Engineer: Which two chains are we discussing?

Analyst: The target is a thioredoxin domain-containing protein from sulfur-oxidizing symbionts, possibly one domain of it. The binder is a nanobody, and both chains are numbered sequentially from their first residue.

Target sequence: MQTENNLPELDQYNFHHRISEMSGHTVVFFTSPDCGACRAARFALASLREKNGLRVYEVDAVMNPALTNEFGFFHLPSLYLYIDGDYHAQIQSEANPDSLAHAIETLTAMPAEEEP

Starting nanobody: DVQLVESGGGLVQAGGSLRVSCAASGRTSSLSIMGWFRQAPGKEREFVAAILLLSGTTYYADSVKGRFTISRDSAKNTVYLQMNSLKPEDTAVYYCAASRRYNPDTYSLPGGYAYWGQGTQVTVSS

Predicted structure:
Amino acid sequence: MQTENNLPELDQYNFHHRISEMSGHTVVFFTSPDCGACRAARFALASLREKNGLRVYEVDAVMNPALTNEFGFFHLPSLYLYIDGDYHAQIQSEANPDSLAHAIETLTAMPAEEEP
Amino acid sequence: DVQLVESGGGLVQAGGSLRVSCAASGRTSSLSIMGWFRQAPGKEREFVAAILLLSGTTYYADSVKGRFTISRDSAKNTVYLQMNSLKPEDTAVYYCAASRRYNPDTYSLPGGYAYWGQGTQVTVSS
């Protein structure tokens, strides 16, 4: 079923607490119902989650305006990498599993960016 | 905070096969790359193979390409090196290595890895 590929969600009330407890690599994926490009990104992230064990959480940018404003992004989808509970970087990549995996792996060698 | 333990080394005749394993324990969830290096007596430690833990992308030294296969079992945080068509020049201590950081320019260098195992001896008789 198509709904079985939905990613687990975070919201503006639990985001910072939940993220701080996560070890390893976590991707946060901001989306909205009206985001056409988000479909490809969601599909690719779901594939990485199922096939490769990537921890991924989705945040609805419309339903979580406080968190959306905190991050300050102008485009959807917007993707961010956390390592061991700490913000690491924004992920910029084509929306397919191979490109996303490569981008994430490359970012691990780079110093952490400042939080938005 | 990451420990690597190799196993599976031994004595094998030329043309034979052997599989060595590396089990990672501790804080392994943020490891990005694991690999194998080897060191023969009187030689420097040299790159053999590596695998990126997210994508599964593999790298091989030219001397082993086509004969060796690196793979992983993510459920156990274990990496394997299947060595086929072994030659006497493959005789060495094989070391497992890991890093939280993947750098495309240094994955083939010992300095690109933060964690190392104790090594396992592989001896190929002629």
């Amino acid at each position: 079923m198509q709904t079985e590929n939905n990613l687990p969600e975070l919201d503006q009330y639990n985001f910072h607490h939940r993220i701080s407890e996560m070890s390893g690599h976590t991707v946060v994926f901001f989306t909205s119902p009206d985001c056409g490009a988000c479909r490809a990104a969601r599909f690719a992230l779901a594939s990485l989650r199922e096939k490769n064990g990537l921890r991924v959480y989705e945040v609805d940018a419309v339903m979580n305006p406080a968190l959306t404003n905190e991050f300050g992004f102008f485009h959807l989808p917007s993707l961010y990498l956390y390592i061991d509970g700490d913000y690491h970087a924004q992920i910029q990549s084509e929306a397919n599993p191979d490109s996303l995996a490569h981008a994430i792996e490359t970012l691990t060698a780079m110093p952490a960016e400042e939080e938005p | 905070d990451v420990q690597l333990v190799e196993s599976g080394g031994g004595l094998v005749q030329a043309g034979g096969s052997l599989r060595v394993s590396c089990a990672a324990s501790g804080r392994t969830s943020s490891l990005s790359i694991m690999g194998w290096f080897r060191q023969a007596p009187g030689k420097e430690r040299e790159f053999v193979a590596a695998i990126l833990l997210l994508s599964g992308t593999t790298y091989y030294a030219d001397s082993v390409k086509g004969r060796f296969t690196i793979s992983r079992d993510s459920a156990k945080n274990t990496v394997y090196l299947q060595m086929n068509s072994l030659k006497p020049e493959d005789t060495a201590v094989y070391y497992c290595a890991a890093s939280r950081r993947y750098n495309p320019d240094t994955y083939s260098l010992p300095g690109g890895y933060a964690y190392w195992g104790q090594g396992t001896q592989v001896t190929v008789s002629s």

Engineer: Where does the nanobody sit, and how firm is the evidence?

Analyst: The structures and the binding effects alike are computed; nobody has measured them. In the model, the nanobody covers target helix residues Asn52, Ala101, Ile104, Glu105, Thr106, Thr108 and Ala109, plus His25 and Ile83 in strands and Gly24, Leu54 and Asp84 in loops. So a greasy patch lies beside acidic and polar groups. Binder Leu54, in CDR2, covers target Leu54, Ala101, Ile104 and Glu105, while binder Leu52 rests against Glu105. Binder Ser55 hydrogen-bonds to Glu105. In CDR1, binder Arg27 forms a salt bridge with Asp84. In CDR3, binder Arg101 lies against Thr108 and Ala109, and binder Tyr102 against Glu105. This starting design is the first baseline.

Engineer: The first design carries two mutations, Arg27→Lys in CDR1 and Leu54→Arg in CDR2. Is the pair favourable for binding?

Analyst: No, it is predicted to be strongly unfavourable, so the baseline stays. The model no longer places either new side chain reliably. Lys27 keeps the positive charge that faced Asp84, whereas Arg54 puts a charge where leucine covered target Leu54, Ala101 and Ile104. That mismatch is a likely reason, though the two mutations were never separated.

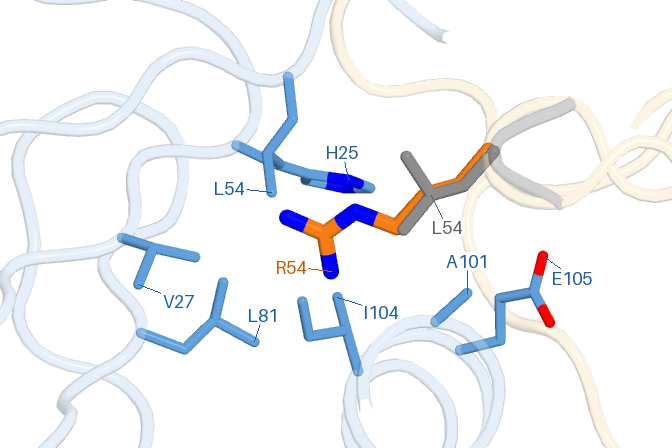
Binder Leu54→Arg, laid onto the earlier design's pose, with the old side chain gray, the new one orange and target residues including Leu54, Ala101, Ile104 and Glu105 blue. In every panel, a dashed line is a polar contact in that particular model; the description keeps to bonds found in a majority of the models.

Engineer: Next is Tyr102→Phe in CDR3, which removes only a hydroxyl. Does it do anything to binding at all?

Analyst: Not really; it is predicted to be neutral, and the baseline is unchanged. Tyr102 lies against Glu105 and its backbone hydrogen-bonds to Thr108. Phe102 keeps both contacts, which probably explains the small effect: the aromatic ring remains, and the hydroxyl had no listed contact of its own. Two CDR1 hydrogen bonds do disappear, from binder Ser29 to the Gly24 backbone and from binder Ser32 to Thr108, without a visible penalty.

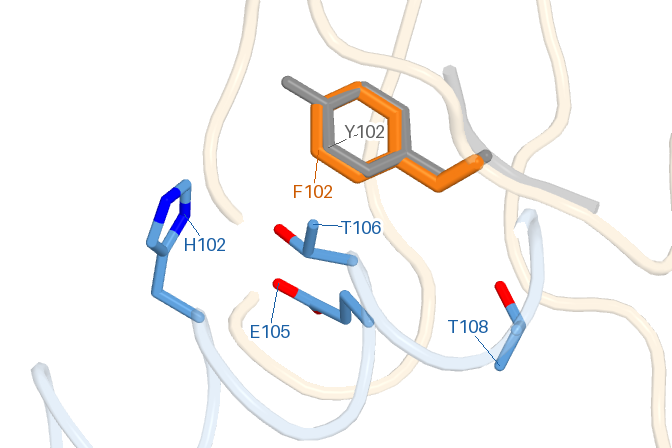
Binder Tyr102→Phe with target residues His102, Glu105, Thr106 and Thr108.

Engineer: Now Ser29→Ala in CDR1 together with Leu54→Ser in CDR2. Is this pair likely to make the binder stickier toward the target?

Analyst: No, it is likely to be much less sticky by prediction, and the baseline holds. Neither new residue has a dependable position. Ser29 had hydrogen-bonded to Ser23 and the Gly24 backbone, which alanine's side chain cannot do. Ser54 is smaller and more polar than the leucine that filled the greasy patch. Either loss could contribute, and the pair can't tell us how much.

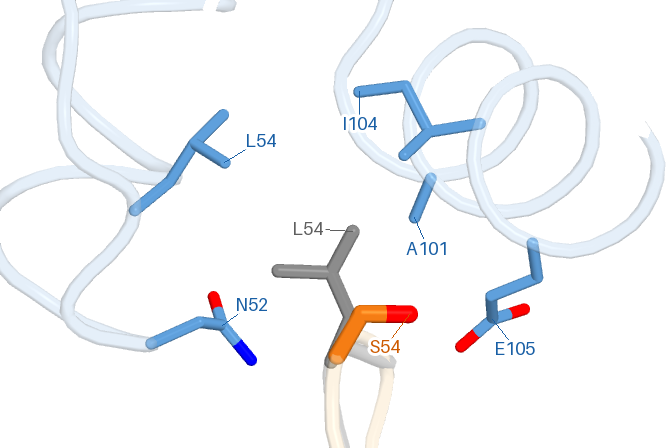
Binder Leu54→Ser, laid onto the earlier design's pose, with target residues Asn52, Leu54, Ala101, Ile104 and Glu105.

Engineer: Take position 29 alone, then: Ser29→Gly. Is it a favourable change for binding?

Analyst: Yes, it is predicted to be favourable, and this design becomes the baseline. That is surprising from the contacts: serine's hydrogen bonds to Ser23 and the Gly24 backbone go, leaving Gly29 only lightly touching Gly24 and His25. The contacts don't explain the gain. Glycine's small size and flexibility may let the loop settle better, but that is an inference.

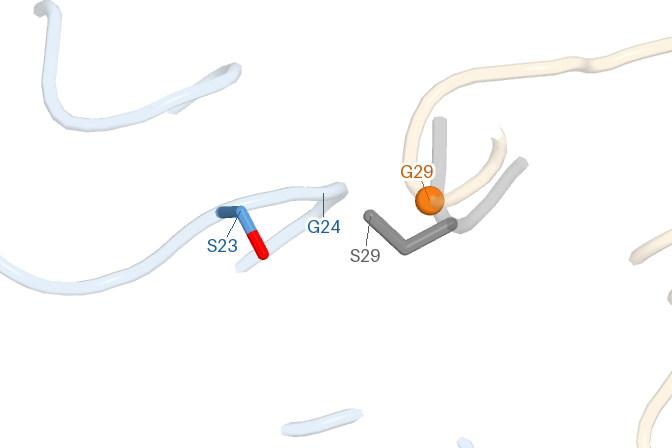
Binder Ser29→Gly beside target residues Ser23 and Gly24.

Engineer: With Gly29 in place, consider Leu52→Ile in CDR2. The two side chains have the same number of atoms. Does the swap affect binding?

Analyst: Yes, it is predicted to weaken it greatly, so Leu52 stays in the baseline. Leu52 lies against Glu105, and the model has no trustworthy placement for Ile52. Size and greasiness barely change, so the different branching of the side chain is the likeliest culprit.

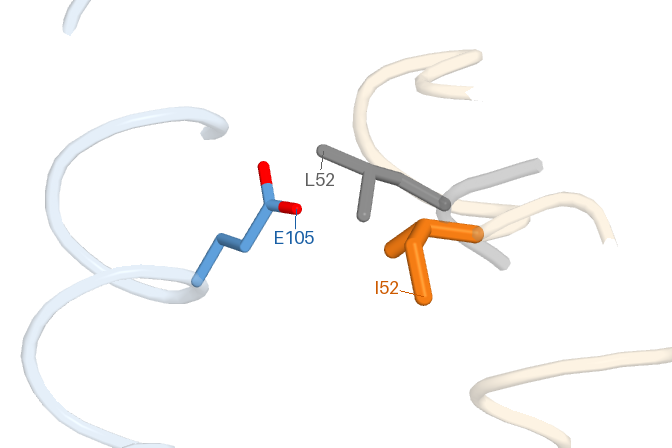
Binder Leu52→Ile with target residue Glu105.

Engineer: And Leu54→Val, also in CDR2? It is still hydrophobic, just shorter.

Analyst: It is likely to be much less sticky, according to the prediction, and the baseline doesn't move. Leu54 reaches target Leu54, Ala101, Ile104 and Glu105, and its backbone hydrogen-bonds to Asn52. With valine, the model loses confidence in how this residue sits. Valine is smaller, so it probably fills the patch less completely; being greasy does not seem to be enough here.

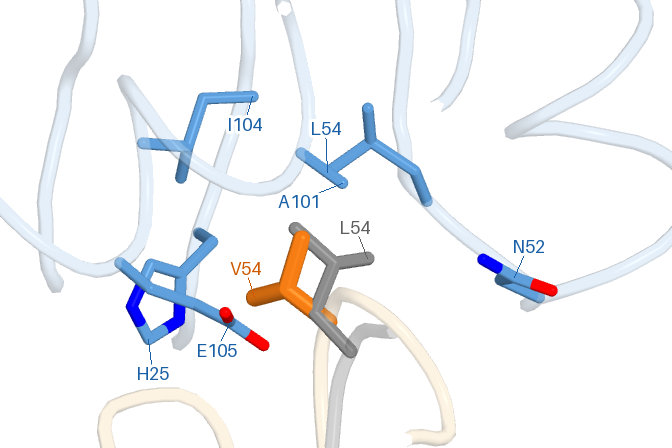
Binder Leu54→Val with target residues His25, Asn52, Leu54, Ala101, Ile104 and Glu105.

Engineer: Back in CDR1, is Leu31→Thr favourable? Leu31 only grazes His25.

Analyst: No, it is predicted to be highly unfavourable, and the baseline remains. Thr31 has no lasting contact with the target. Elsewhere, binder Ser30 loses a hydrogen bond to Asp84, and binder Arg101 loses its contacts with Ala109. New hydrogen bonds, from the backbone of binder Leu54 to Glu105 and from Arg101 to the Thr108 backbone, don't make up for this. Exchanging a greasy side chain for a polar one may disturb the loop, though so light a contact can't account for the size of the drop.

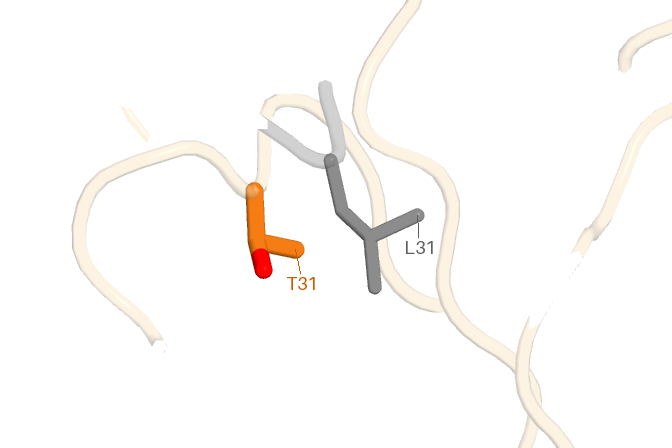
Binder Leu31→Thr, with no target residue close enough to be drawn.

Engineer: The next design pairs Ile33→Leu in CDR1 with Asn103→Asp in CDR3. Does the pair do anything to binding?

Analyst: Yes, it is predicted to strengthen it, and both mutations enter the baseline. The contacts offer no explanation. Residue 33 has no steady contact with the target before or after, and residue 103 only brushes Ala109 in both versions. The effect may be indirect, and the credit can't be divided between the two.

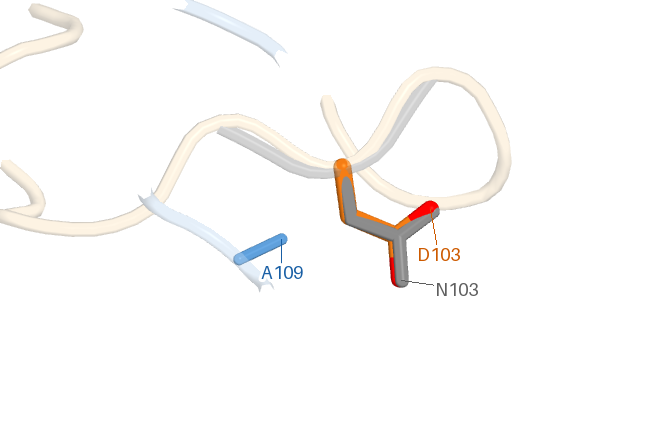
Binder Asn103→Asp beside target residue Ala109.

Engineer: Now Ser32→Asn in CDR1. Is it likely to make this baseline stickier?

Analyst: No, it is likely to be far less sticky by prediction, so Ser32 stays. Serine lightly touches His25 and Thr108, while the model cannot settle on a position for Asn32. Asparagine brings a larger, strongly polar amide, which may be hard to accommodate beside those residues.

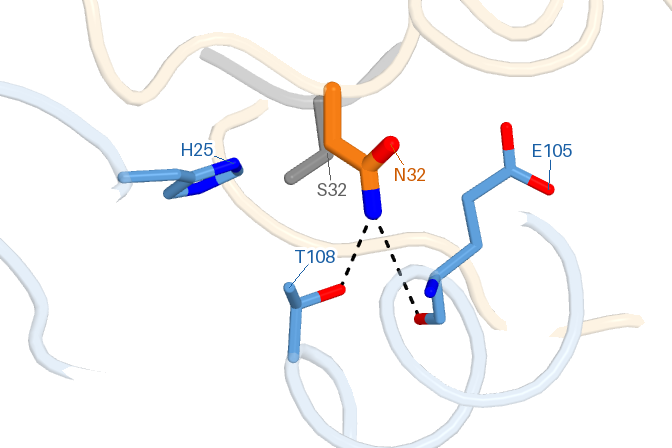
Binder Ser32→Asn with target residues His25, Glu105 and Thr108.

Engineer: Suppose position 29 goes back, Gly29→Ser, now that residues 33 and 103 have changed. Is that favourable?

Analyst: No, it is predicted to be unfavourable, and Gly29 is kept. Ser29 recovers its hydrogen bonds to Ser23 and the Gly24 backbone and also lies against Ser23, yet the design still ranks lower. This agrees with the earlier Ser29→Gly result, in a changed background. More contacts on paper don't mean stronger predicted binding, and here they can't explain the outcome.

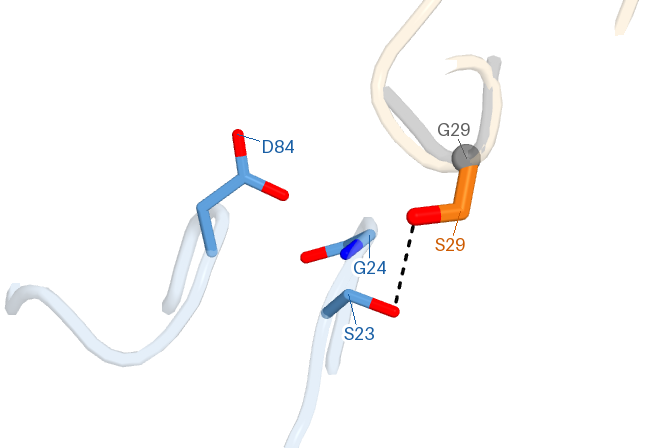
Binder Gly29→Ser with target residues Ser23, Gly24 and Asp84.

Engineer: What about the opposite extreme, Gly29→Trp? Does a large aromatic ring change binding there?

Analyst: Yes, it is predicted to weaken it severely, and the baseline is untouched. Gly29 makes only light contact with Gly24 and His25, and Trp29 has no position the model trusts. Sheer bulk is the probable problem.

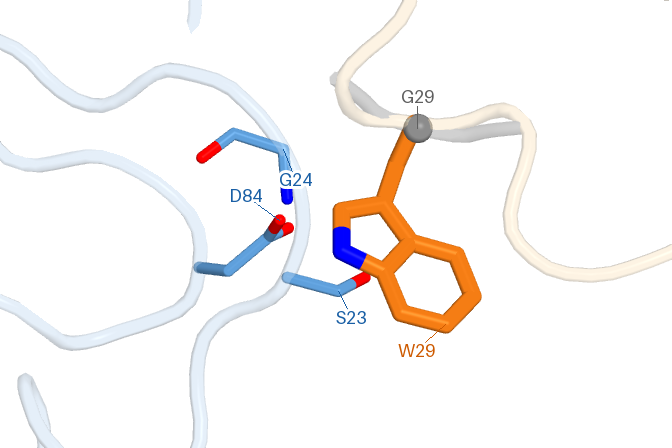
Binder Gly29→Trp, laid onto the earlier design's pose, with target residues Ser23, Gly24 and Asp84.

Engineer: Two tyrosines come next: Ser32→Tyr in CDR1 and Leu54→Tyr in CDR2. Is the binder likely to be stickier with both?

Analyst: No, it is likely to be much less sticky, as modelled, and neither is carried forward. Neither tyrosine is placed with confidence. Tyr32 is far bulkier than serine, and Tyr54 replaces a compact greasy side chain with a larger ring bearing a hydroxyl. Poor fit is a reasonable inference, but the pair doesn't show which mutation does more harm.

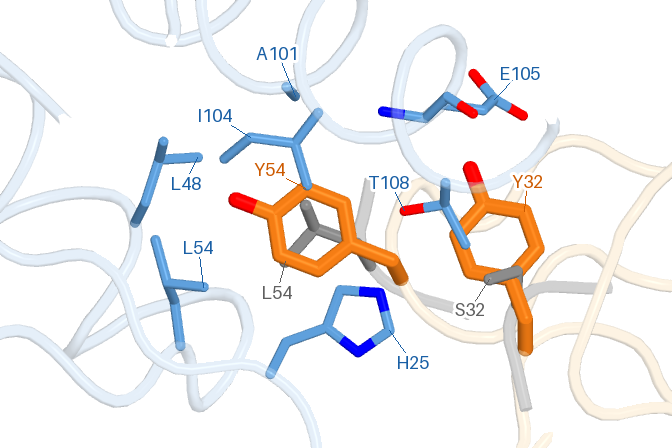
Binder Ser32→Tyr and Leu54→Tyr with target residues including His25, Leu54, Ala101, Ile104, Glu105 and Thr108.

Engineer: Turning to CDR3, is Arg100→Leu favourable? Arg100 makes only slight contact with Asp84 and Thr108.

Analyst: No, it is predicted to be very unfavourable, and Arg100 stays. Leu100 lightly touches His25 and Thr108 instead, and neighbouring Arg101 gains a hydrogen bond to the Thr108 backbone. What disappears is a positive charge near the negative Asp84, which could matter even without a close contact.

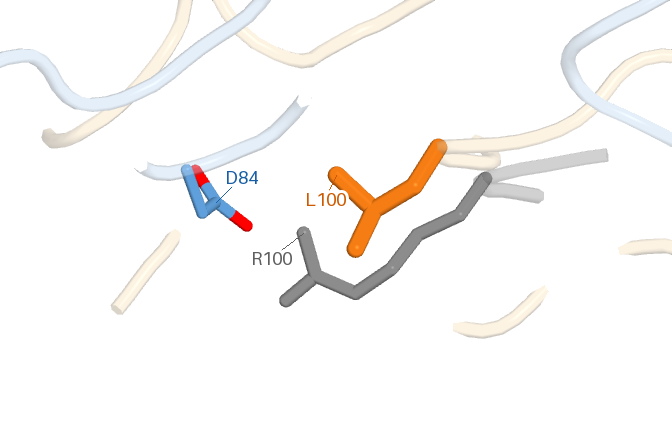
Binder Arg100→Leu with target residue Asp84.

Engineer: Now Leu54→Ile in CDR2 together with Arg101→Phe in CDR3. Do they affect binding?

Analyst: Yes, they are predicted to weaken it by a wide margin, so the baseline stands. Both residues lose a reliable position. Leu54 had covered the greasy patch, and Arg101 had lain against Thr108 and Ala109 while hydrogen-bonding to the Ala109 backbone. Phenylalanine's side chain cannot make that hydrogen bond, and isoleucine is branched differently from leucine. The two effects remain entangled.

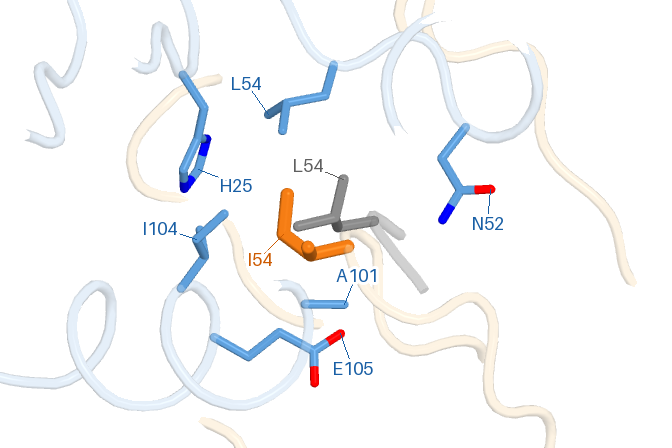
Binder Leu54→Ile with target residues His25, Asn52, Leu54, Ala101, Ile104 and Glu105.

Engineer: Position 103 again, this time Asp103→Met. Is it likely to make the binder stickier?

Analyst: No, it is likely to be less sticky by prediction, and Asp103 remains. Both side chains only skim Ala109, so the contacts don't explain the drop. Methionine replaces a charged group with a greasy one, which may suit this part of the loop less well.

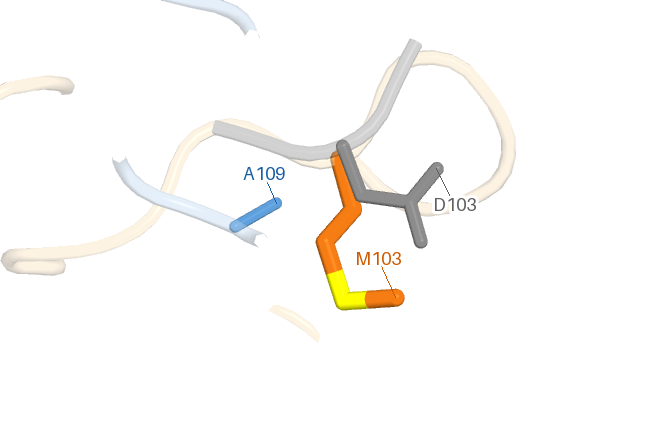
Binder Asp103→Met beside target residue Ala109.

Engineer: And Ser32→Thr in CDR1, which keeps the hydroxyl and adds a methyl group?

Analyst: It is predicted to be favourable, and it becomes the baseline. Ser32 only lightly touched His25 and Thr108; Thr32 lies firmly against Glu105 and Thr108. Binder Tyr102 also gains contact with Thr106. The extra methyl probably fills space that serine left open, without the bulk of tyrosine or the amide of asparagine.

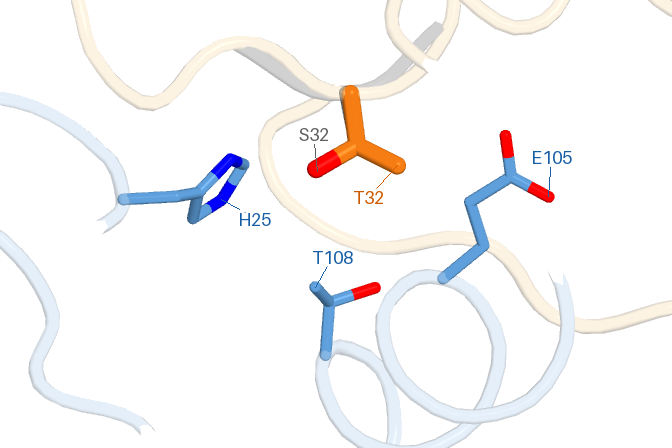
Binder Ser32→Thr with target residues His25, Glu105 and Thr108.

Engineer: If that is the last design, which one finishes best?

Analyst: This one does, carrying Ser29→Gly, Ser32→Thr, Ile33→Leu and Asn103→Asp. It is predicted to bind far better than the starting nanobody, and its modelled interface is confident. Whether it really binds is unknown.

Final nanobody: DVQLVESGGGLVQAGGSLRVSCAASGRTGSLTLMGWFRQAPGKEREFVAAILLLSGTTYYADSVKGRFTISRDSAKNTVYLQMNSLKPEDTAVYYCAASRRYDPDTYSLPGGYAYWGQGTQVTVSS

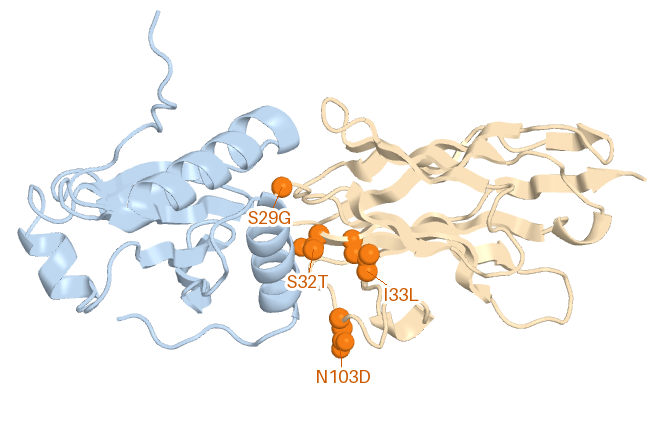
The whole final complex, with the target pale blue, the binder pale orange and the side chains that differ from the start shown as orange spheres.

Engineer: What, then, does this target want from a binder?

Analyst: The predictions favor leucine at binder position 54, covering target Leu54, Ala101, Ile104 and Glu105. Valine alone fares far worse there, and every design with arginine, serine, tyrosine or isoleucine does too, though those four came with other mutations. Leucine is also favored at 52, against Glu105, and at 31, despite its slight contact.

In CDR1, position 29 favors glycine over serine in both comparisons, and tryptophan is best avoided. Position 32 favors threonine: small, with a hydroxyl and a methyl. Asparagine does badly there, and tyrosine did so only as part of a pair.

In CDR3, keep Arg100, whose positive charge may suit Asp84. Arg101 is worth keeping for its contacts with Thr108 and Ala109, but its one replacement was never tested alone. An aromatic ring serves at 102, where tyrosine and phenylalanine rank alike. Aspartate is favored over methionine at 103, while its advantage over asparagine is tied up with Ile33→Leu.

The broader lesson is to match size and shape closely on the greasy patch, keep CDR1 side chains small at 29 and 32, and not judge a mutation by its number of hydrogen bonds alone.